A binder for this site must cover exposed greasy side chains while accommodating the charged ones around them. The surface is built largely from helices and a strand, with tryptophan, valine and leucine among arginines, lysines and aspartates. Burying the first group is generally favorable, but burying a charge without a partner is costly.

The target is an archaeal polymerase nucleotidyl transferase domain-containing protein: MLRLMGRLWKVLANFRDRVLKDLGDRINAIVVYGSVARGEYRDDSDIDVLIVGSDKEIKSKVSEISYEIDYENNFETFITPVYYTREEIEHRVKVGSPFIYEVLKDGVVLYDDGTFKGIREKMLGARR

The starting binder is a nanobody, numbered sequentially along its chain: EVQLVESGGGLVQAGGSLRLSCVASGITFGNNLTAWYRQPPGNERDWVATIGIRVIEYADSVKGRFTVSRDNAKNTLYLQMNSLEPEDTATYYCWDLLYNIWGQGTLVTVSS

Structure prediction before any mutation:
């Protein structure tokens, strides 16, 4: 039986929808990065997801939702959220974090209120 | 007002070819991850193919026979289906990840 890459992206859409339902406008962006975003993942790969939000108090709820989704899928997925506030991600862009450039380069956007697009535009402007 | 509309389905003999189209309105496909699914009569909707910026993936059952592509100038997603088999009979749907929306589907019937 195929436990397919297509099912993977639907699971991630469900994760996004639940995060937005529970946390609403406190979420600025949700972006898949790493091997999954590059199409290089294996069955045992973590699904790396960056969440950008307005404050640190919701980090534990994001982690809880990722666990709930993985549980519902009998742990056939393993979603590993990384959470930054908008201020934290902007600082990491300013200091040239290799992690943030990887996400900007390869990331698959699940949600963006304009924050992620704005960060990418600042990076292009800095290059010019 | 966001809408996906599939077309190109029909009746085809086994071994034949068909090209499906999915036109988006109200959104631009651009770099969005998009996909084709199919629902055989009386069965669950199954994944067929996915296309994104760095991602092109196929279900094992269609690999080598189907090709997904996208024409951003026409805001259209395509599925080229070659060497069709009766088991490919299904309603085919396109799906956009970012907006989590589906089209209404286009029926493909492959006769023996």

All structures and outcomes here come from computation, not experiment. Every mutation is in the binder, and each trial is compared with the working design, the best so far.

The first trial, Arg54 to Lys with Leu97 to Gln, is predicted to impair binding severely. In CDR2, Arg54 lies against target Arg38 and forms a salt bridge with target Asp106. In CDR3, Leu97 covers the target's Trp9, Ala13 and Leu110. The variant has no reliable pose; a polar amide may suit that greasy patch poorly, but either mutation could be responsible.

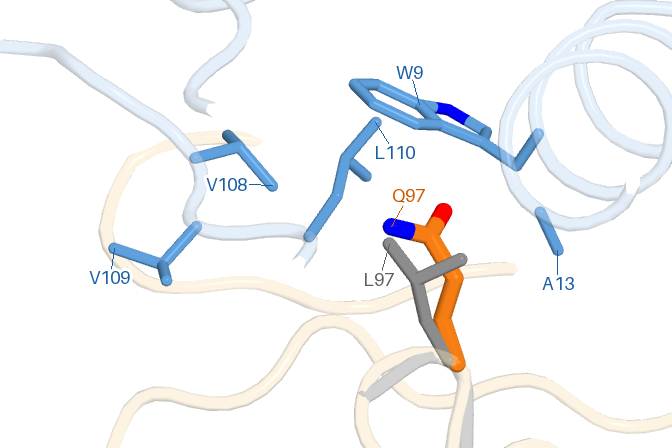
Leu97 to Gln on the earlier pose, with the old side chain gray, the new one orange, and target residues including Trp9, Ala13 and Leu110 blue. Dashes in these pictures mark polar contacts in a single prediction; the text goes by what most predictions agree on, which may be fewer bonds.

Thr50 to Val with Leu97 to Tyr is also expected to hurt badly. Thr50, in CDR2, only grazes target Trp9, so Leu97 has more to lose. Tyrosine may be too bulky there, though no dependable pose emerges to show it.

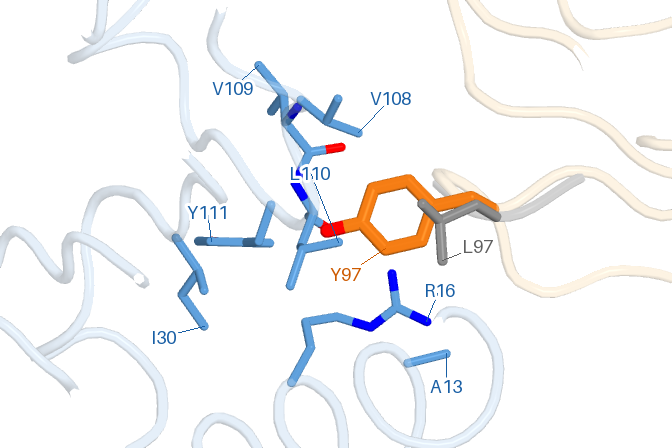
Leu97 to Tyr on the earlier pose, near target Ala13, Arg16 and Leu110.

With Arg54 to Thr alone, the modelled interface deteriorates sharply, and the binder can no longer be placed with confidence. Threonine is probably too short to reach target Arg38 and Asp106.

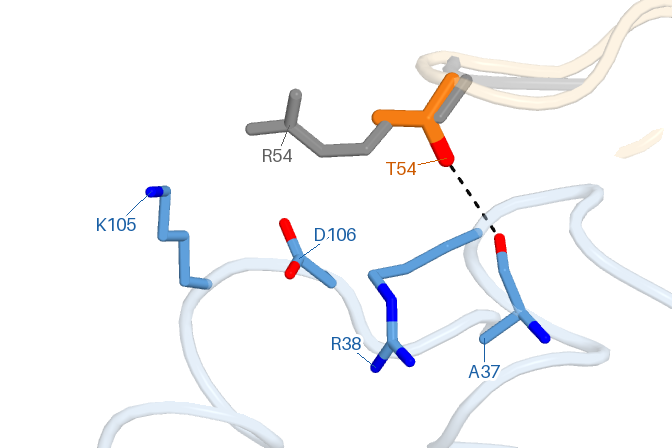
Arg54 to Thr beside target Arg38 and Asp106.

Leu33 to Arg with Thr50 to Val is far inferior by the score. Leu33, in CDR1, rests on target Trp9 and Val108, a plausibly awkward place for a charge. The pose is uncertain, and the two effects cannot be separated.

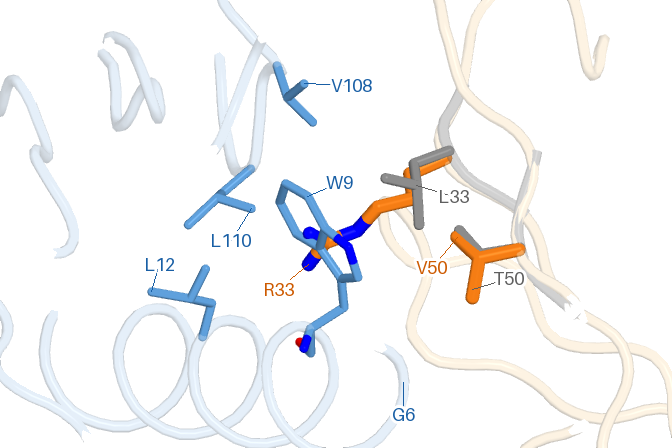
Leu33 to Arg and Thr50 to Val on the earlier pose, near target Gly6, Trp9 and Val108.

Thr50 to Ile is predicted to improve binding greatly. Where threonine hardly reaches, isoleucine packs against target Gly6 and Trp9. Glycine has no side chain, so it likely leaves a hollow that a modest hydrophobic group can fill. Elsewhere, binder Asp46 gains a salt bridge to target Arg7, while binder Tyr37 loses its hydrogen bond to the backbone of target Gly6. Ile50 enters the working design.

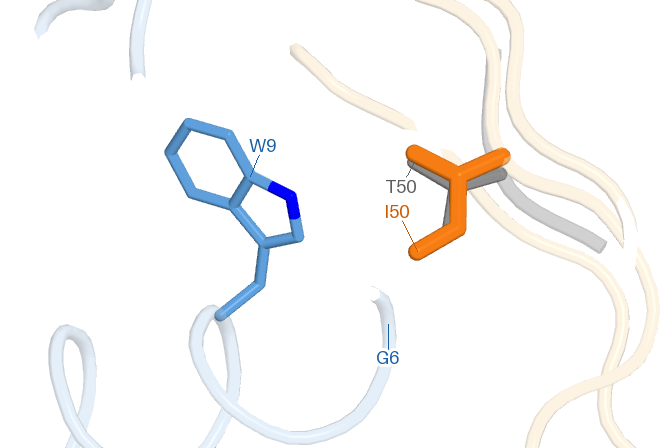
Thr50 to Ile beside target Gly6 and Trp9.

Ile50 to Trp is expected to hurt greatly. No trustworthy pose remains, suggesting that the space by target Gly6 and Trp9 cannot hold an indole ring.

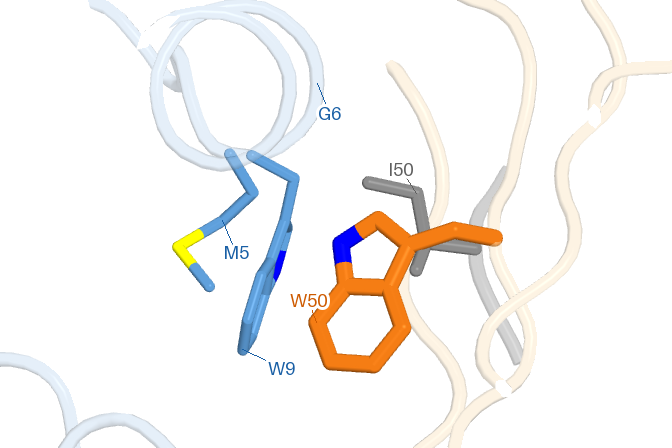
Ile50 to Trp beside target Met5, Gly6 and Trp9.

Under Ile50 to Tyr with Arg54 to Trp, the modelled interface deteriorates markedly. Tyr50 keeps isoleucine's contacts and adds a hydrogen bond to the backbone of target Gly6. Trp54 still lies against target Arg38 and Asp106, trading the salt bridge for a hydrogen bond, while binder Trp102 loses target Lys10. Reasonable local contacts evidently do not guarantee a better overall fit.

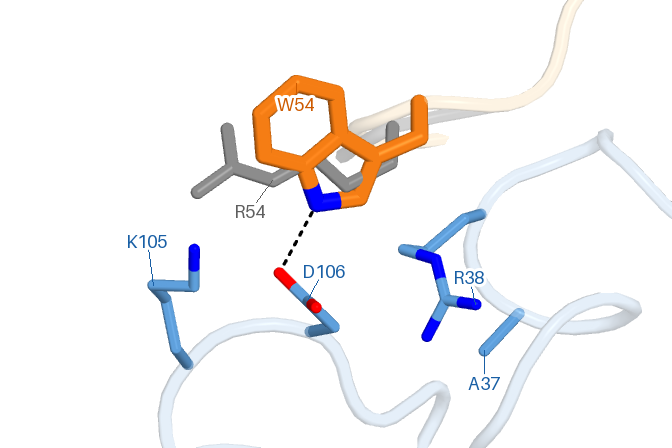
Arg54 to Trp beside target Arg38, Lys105 and Asp106.

Arg54 to Lys with Leu98 to Ile is inferior by the score. Lysine retains the salt bridge to target Asp106 but lacks arginine's packing there and on target Arg38. In CDR3, Ile98 keeps target Leu110 and the backbone hydrogen bond to target Arg16, but lets go of target Val109. Binder Tyr37 also loses target Lys10. Preserving charge and hydrophobicity seems insufficient when shape changes.

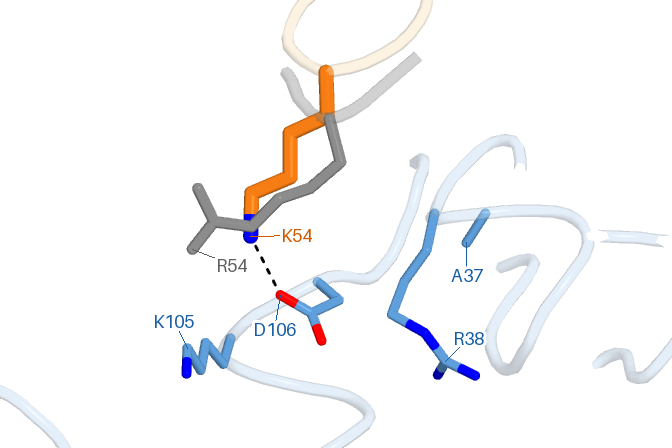
Arg54 to Lys beside target Arg38 and Asp106.

Ile50 to Tyr, now alone, is predicted to impair binding severely. The packing on target Gly6 and Trp9 gives way to an unresolved pose. As with tryptophan, the ring is probably too large, and this mutation could by itself explain the earlier result with Trp54.

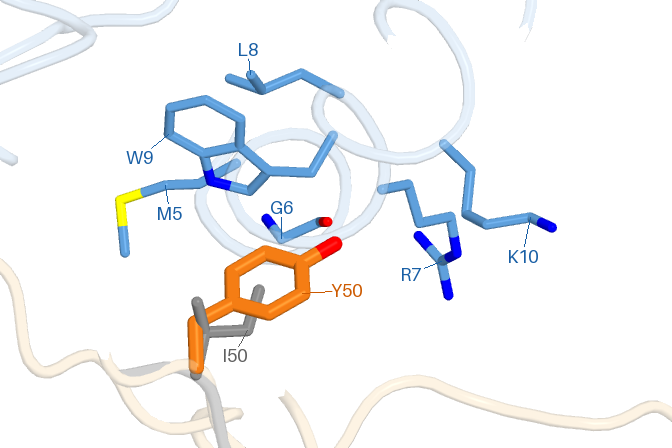
Ile50 to Tyr on the earlier pose, near target Gly6 and Trp9.

Glu57 to Met with Leu97 to Ile is expected to hurt substantially. In CDR2, Glu57 touches target Met5 and hydrogen-bonds to target Tyr41; methionine keeps only Met5. Ile97 loses target Ala13. Binder Arg54 gains a hydrogen bond to the backbone of target Lys105, but binder Tyr37, Arg54 and Leu98 each shed a packing contact, suggesting a general loosening.

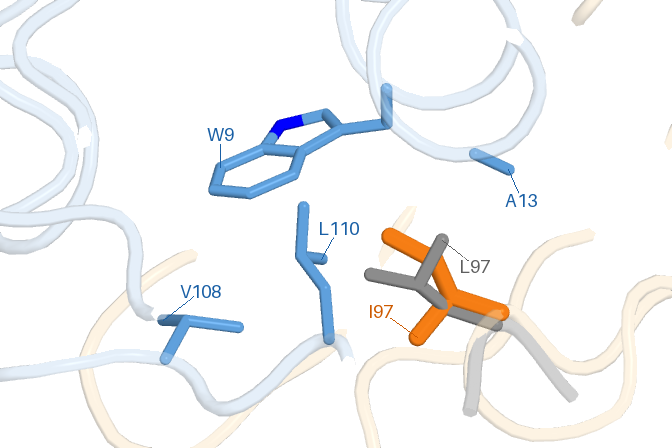
Leu97 to Ile beside target Trp9, Ala13 and Leu110.

Glu57 to Leu with Asn100 to Gln is far inferior by the score and yields no credible pose. Leucine cannot make glutamate's hydrogen bond to target Tyr41, and the longer glutamine may misplace the CDR3 amide that bonds to target Asp17. Either could matter.

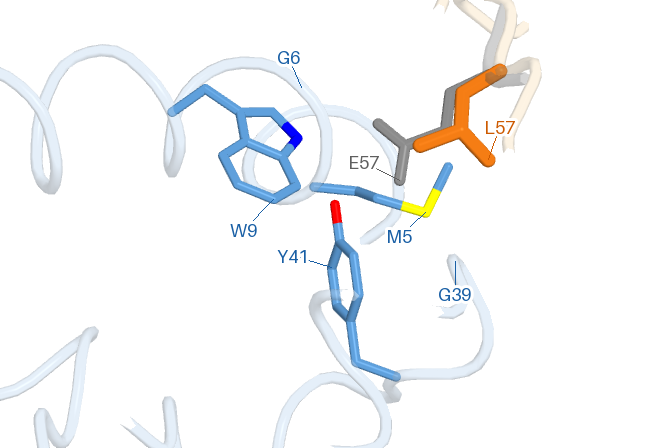
Glu57 to Leu on the earlier pose, near target Met5 and Tyr41.

With Leu97 to Val, the modelled interface deteriorates. The backbone hydrogen bond to target Arg16 survives, but packing on target Trp9, Ala13 and Leu110 disappears. Binder Leu98 loses its own backbone bond to that arginine, although binder Asn100 now touches it. Valine appears too short for this patch.

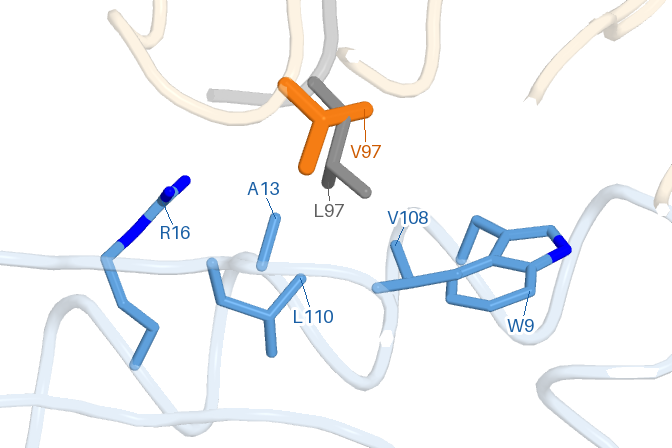
Leu97 to Val beside target Trp9, Ala13, Arg16 and Leu110.

Ile50 to Met with Arg54 to Tyr is predicted to impair binding heavily. The pair replaces the isoleucine on target Gly6 and Trp9 and removes the salt bridge to target Asp106. With no convincing pose, contacts cannot tell us which matters more.

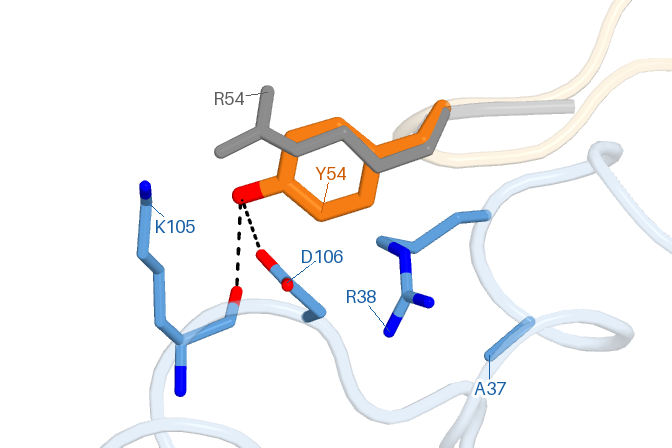
Arg54 to Tyr beside target Arg38, Lys105 and Asp106.

Arg54 to Tyr with Val55 to Ile is expected to help. Tyr54 gives up the salt bridge and target Arg38, but still packs on target Asp106 and hydrogen-bonds to the backbone of target Lys105. It also removes a positive charge near that lysine, perhaps easing repulsion. Next door in CDR2, Ile55 settles on target Trp9 and Ala37, which valine only brushes. Neither earns sole credit, but Tyr54 is evidently tolerable here, casting suspicion on Met50 in the previous trial. Both mutations join the working design.

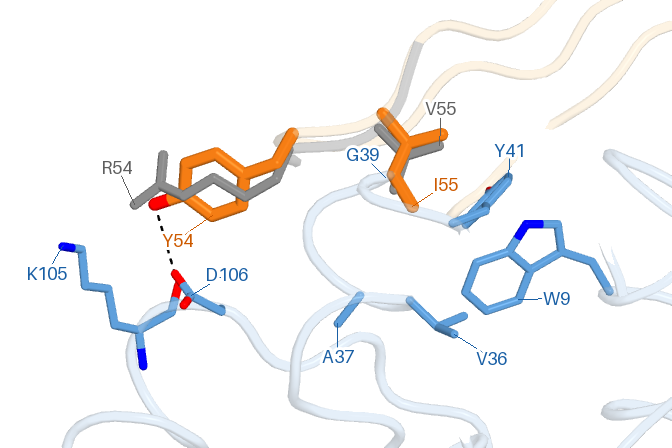
Arg54 to Tyr and Val55 to Ile among target Trp9, Ala37, Lys105 and Asp106.

Ile55 to Ser with Trp95 to Gln is far inferior by the score, leaving the pose undetermined. Trp95, in CDR3, spans target Trp9, Lys10 and Ala13. Both replacements are smaller and more polar, so together they probably strip much of the cover from target Trp9.

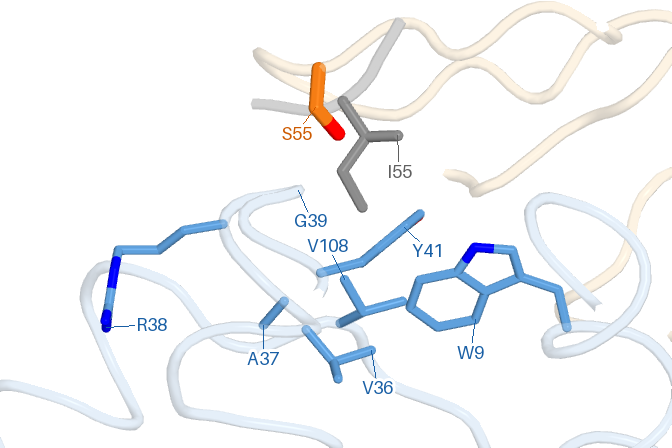
Ile55 to Ser on the earlier pose, near target Trp9 and Ala37.

Glu57 to Met alone is expected to hurt badly. Methionine keeps the contact with target Tyr41 and adds target Met5, yet binder Leu33 loses target Val108 and binder Tyr37 loses target Lys10. The local contacts do not explain the result; the binder may shift as a whole.

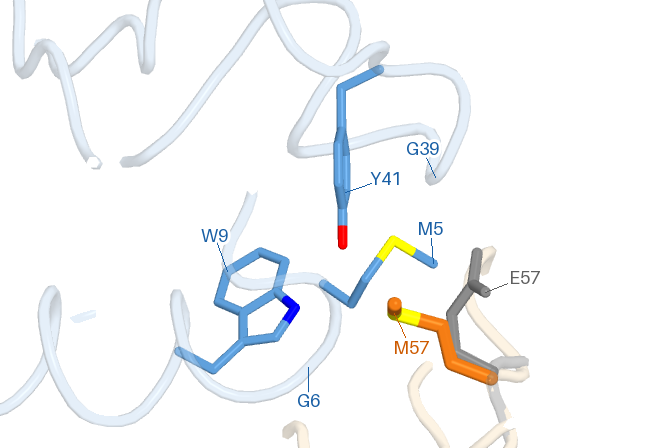
Glu57 to Met beside target Met5 and Tyr41.

With Gly52 to Ala and Tyr54 to His, the modelled interface improves. His54 keeps tyrosine's contacts, restores packing on target Arg38 and adds a hydrogen bond to target Asp106. Its compact ring with two nitrogens seems well suited to this polar corner. Ala52, like the glycine before it, makes no lasting target contact, but could stiffen CDR2, so the credit cannot be divided. Both mutations are kept.

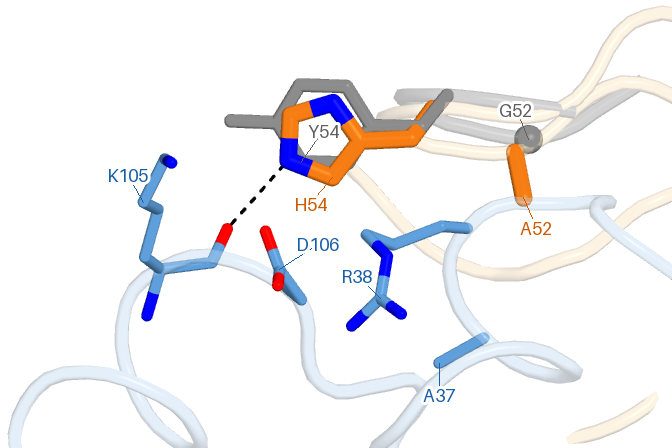
Tyr54 to His and Gly52 to Ala near target Arg38, Lys105 and Asp106.

That variant is the best overall, with a confidently modelled interface and far better predicted binding than the start. It carries Ile50, Ala52, His54 and Ile55: EVQLVESGGGLVQAGGSLRLSCVASGITFGNNLTAWYRQPPGNERDWVAIIAIHIIEYADSVKGRFTVSRDNAKNTLYLQMNSLEPEDTATYYCWDLLYNIWGQGTLVTVSS

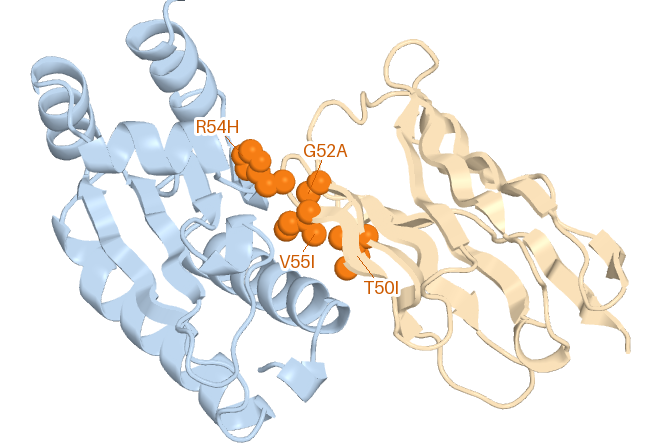
The final complex, with the target pale blue, the binder pale orange and side chains that differ from the start as orange spheres.

The predictions favor close-fitting hydrophobic cover around target Trp9, supplied by binder Leu33, Ile55, Trp95 and Leu97. Binder position 50 prefers isoleucine against target Gly6, and positions 97 and 98 do best with their leucines, which combine packing on target Leu110 with backbone hydrogen bonds to target Arg16.

At the polar edge, they favor a residue 54 that both packs and hydrogen-bonds near target Lys105 and Asp106, as histidine does without a salt bridge. The best design also keeps binder Asp46 paired with target Arg7, binder Asn100 with target Asp17, and glutamate at binder position 57. The clearest things to avoid in the binder are large rings at 50, threonine at 54, methionine at 57 and valine at 97. Polar or charged replacements around target Trp9 also look unfavorable, though they appear only in paired mutations.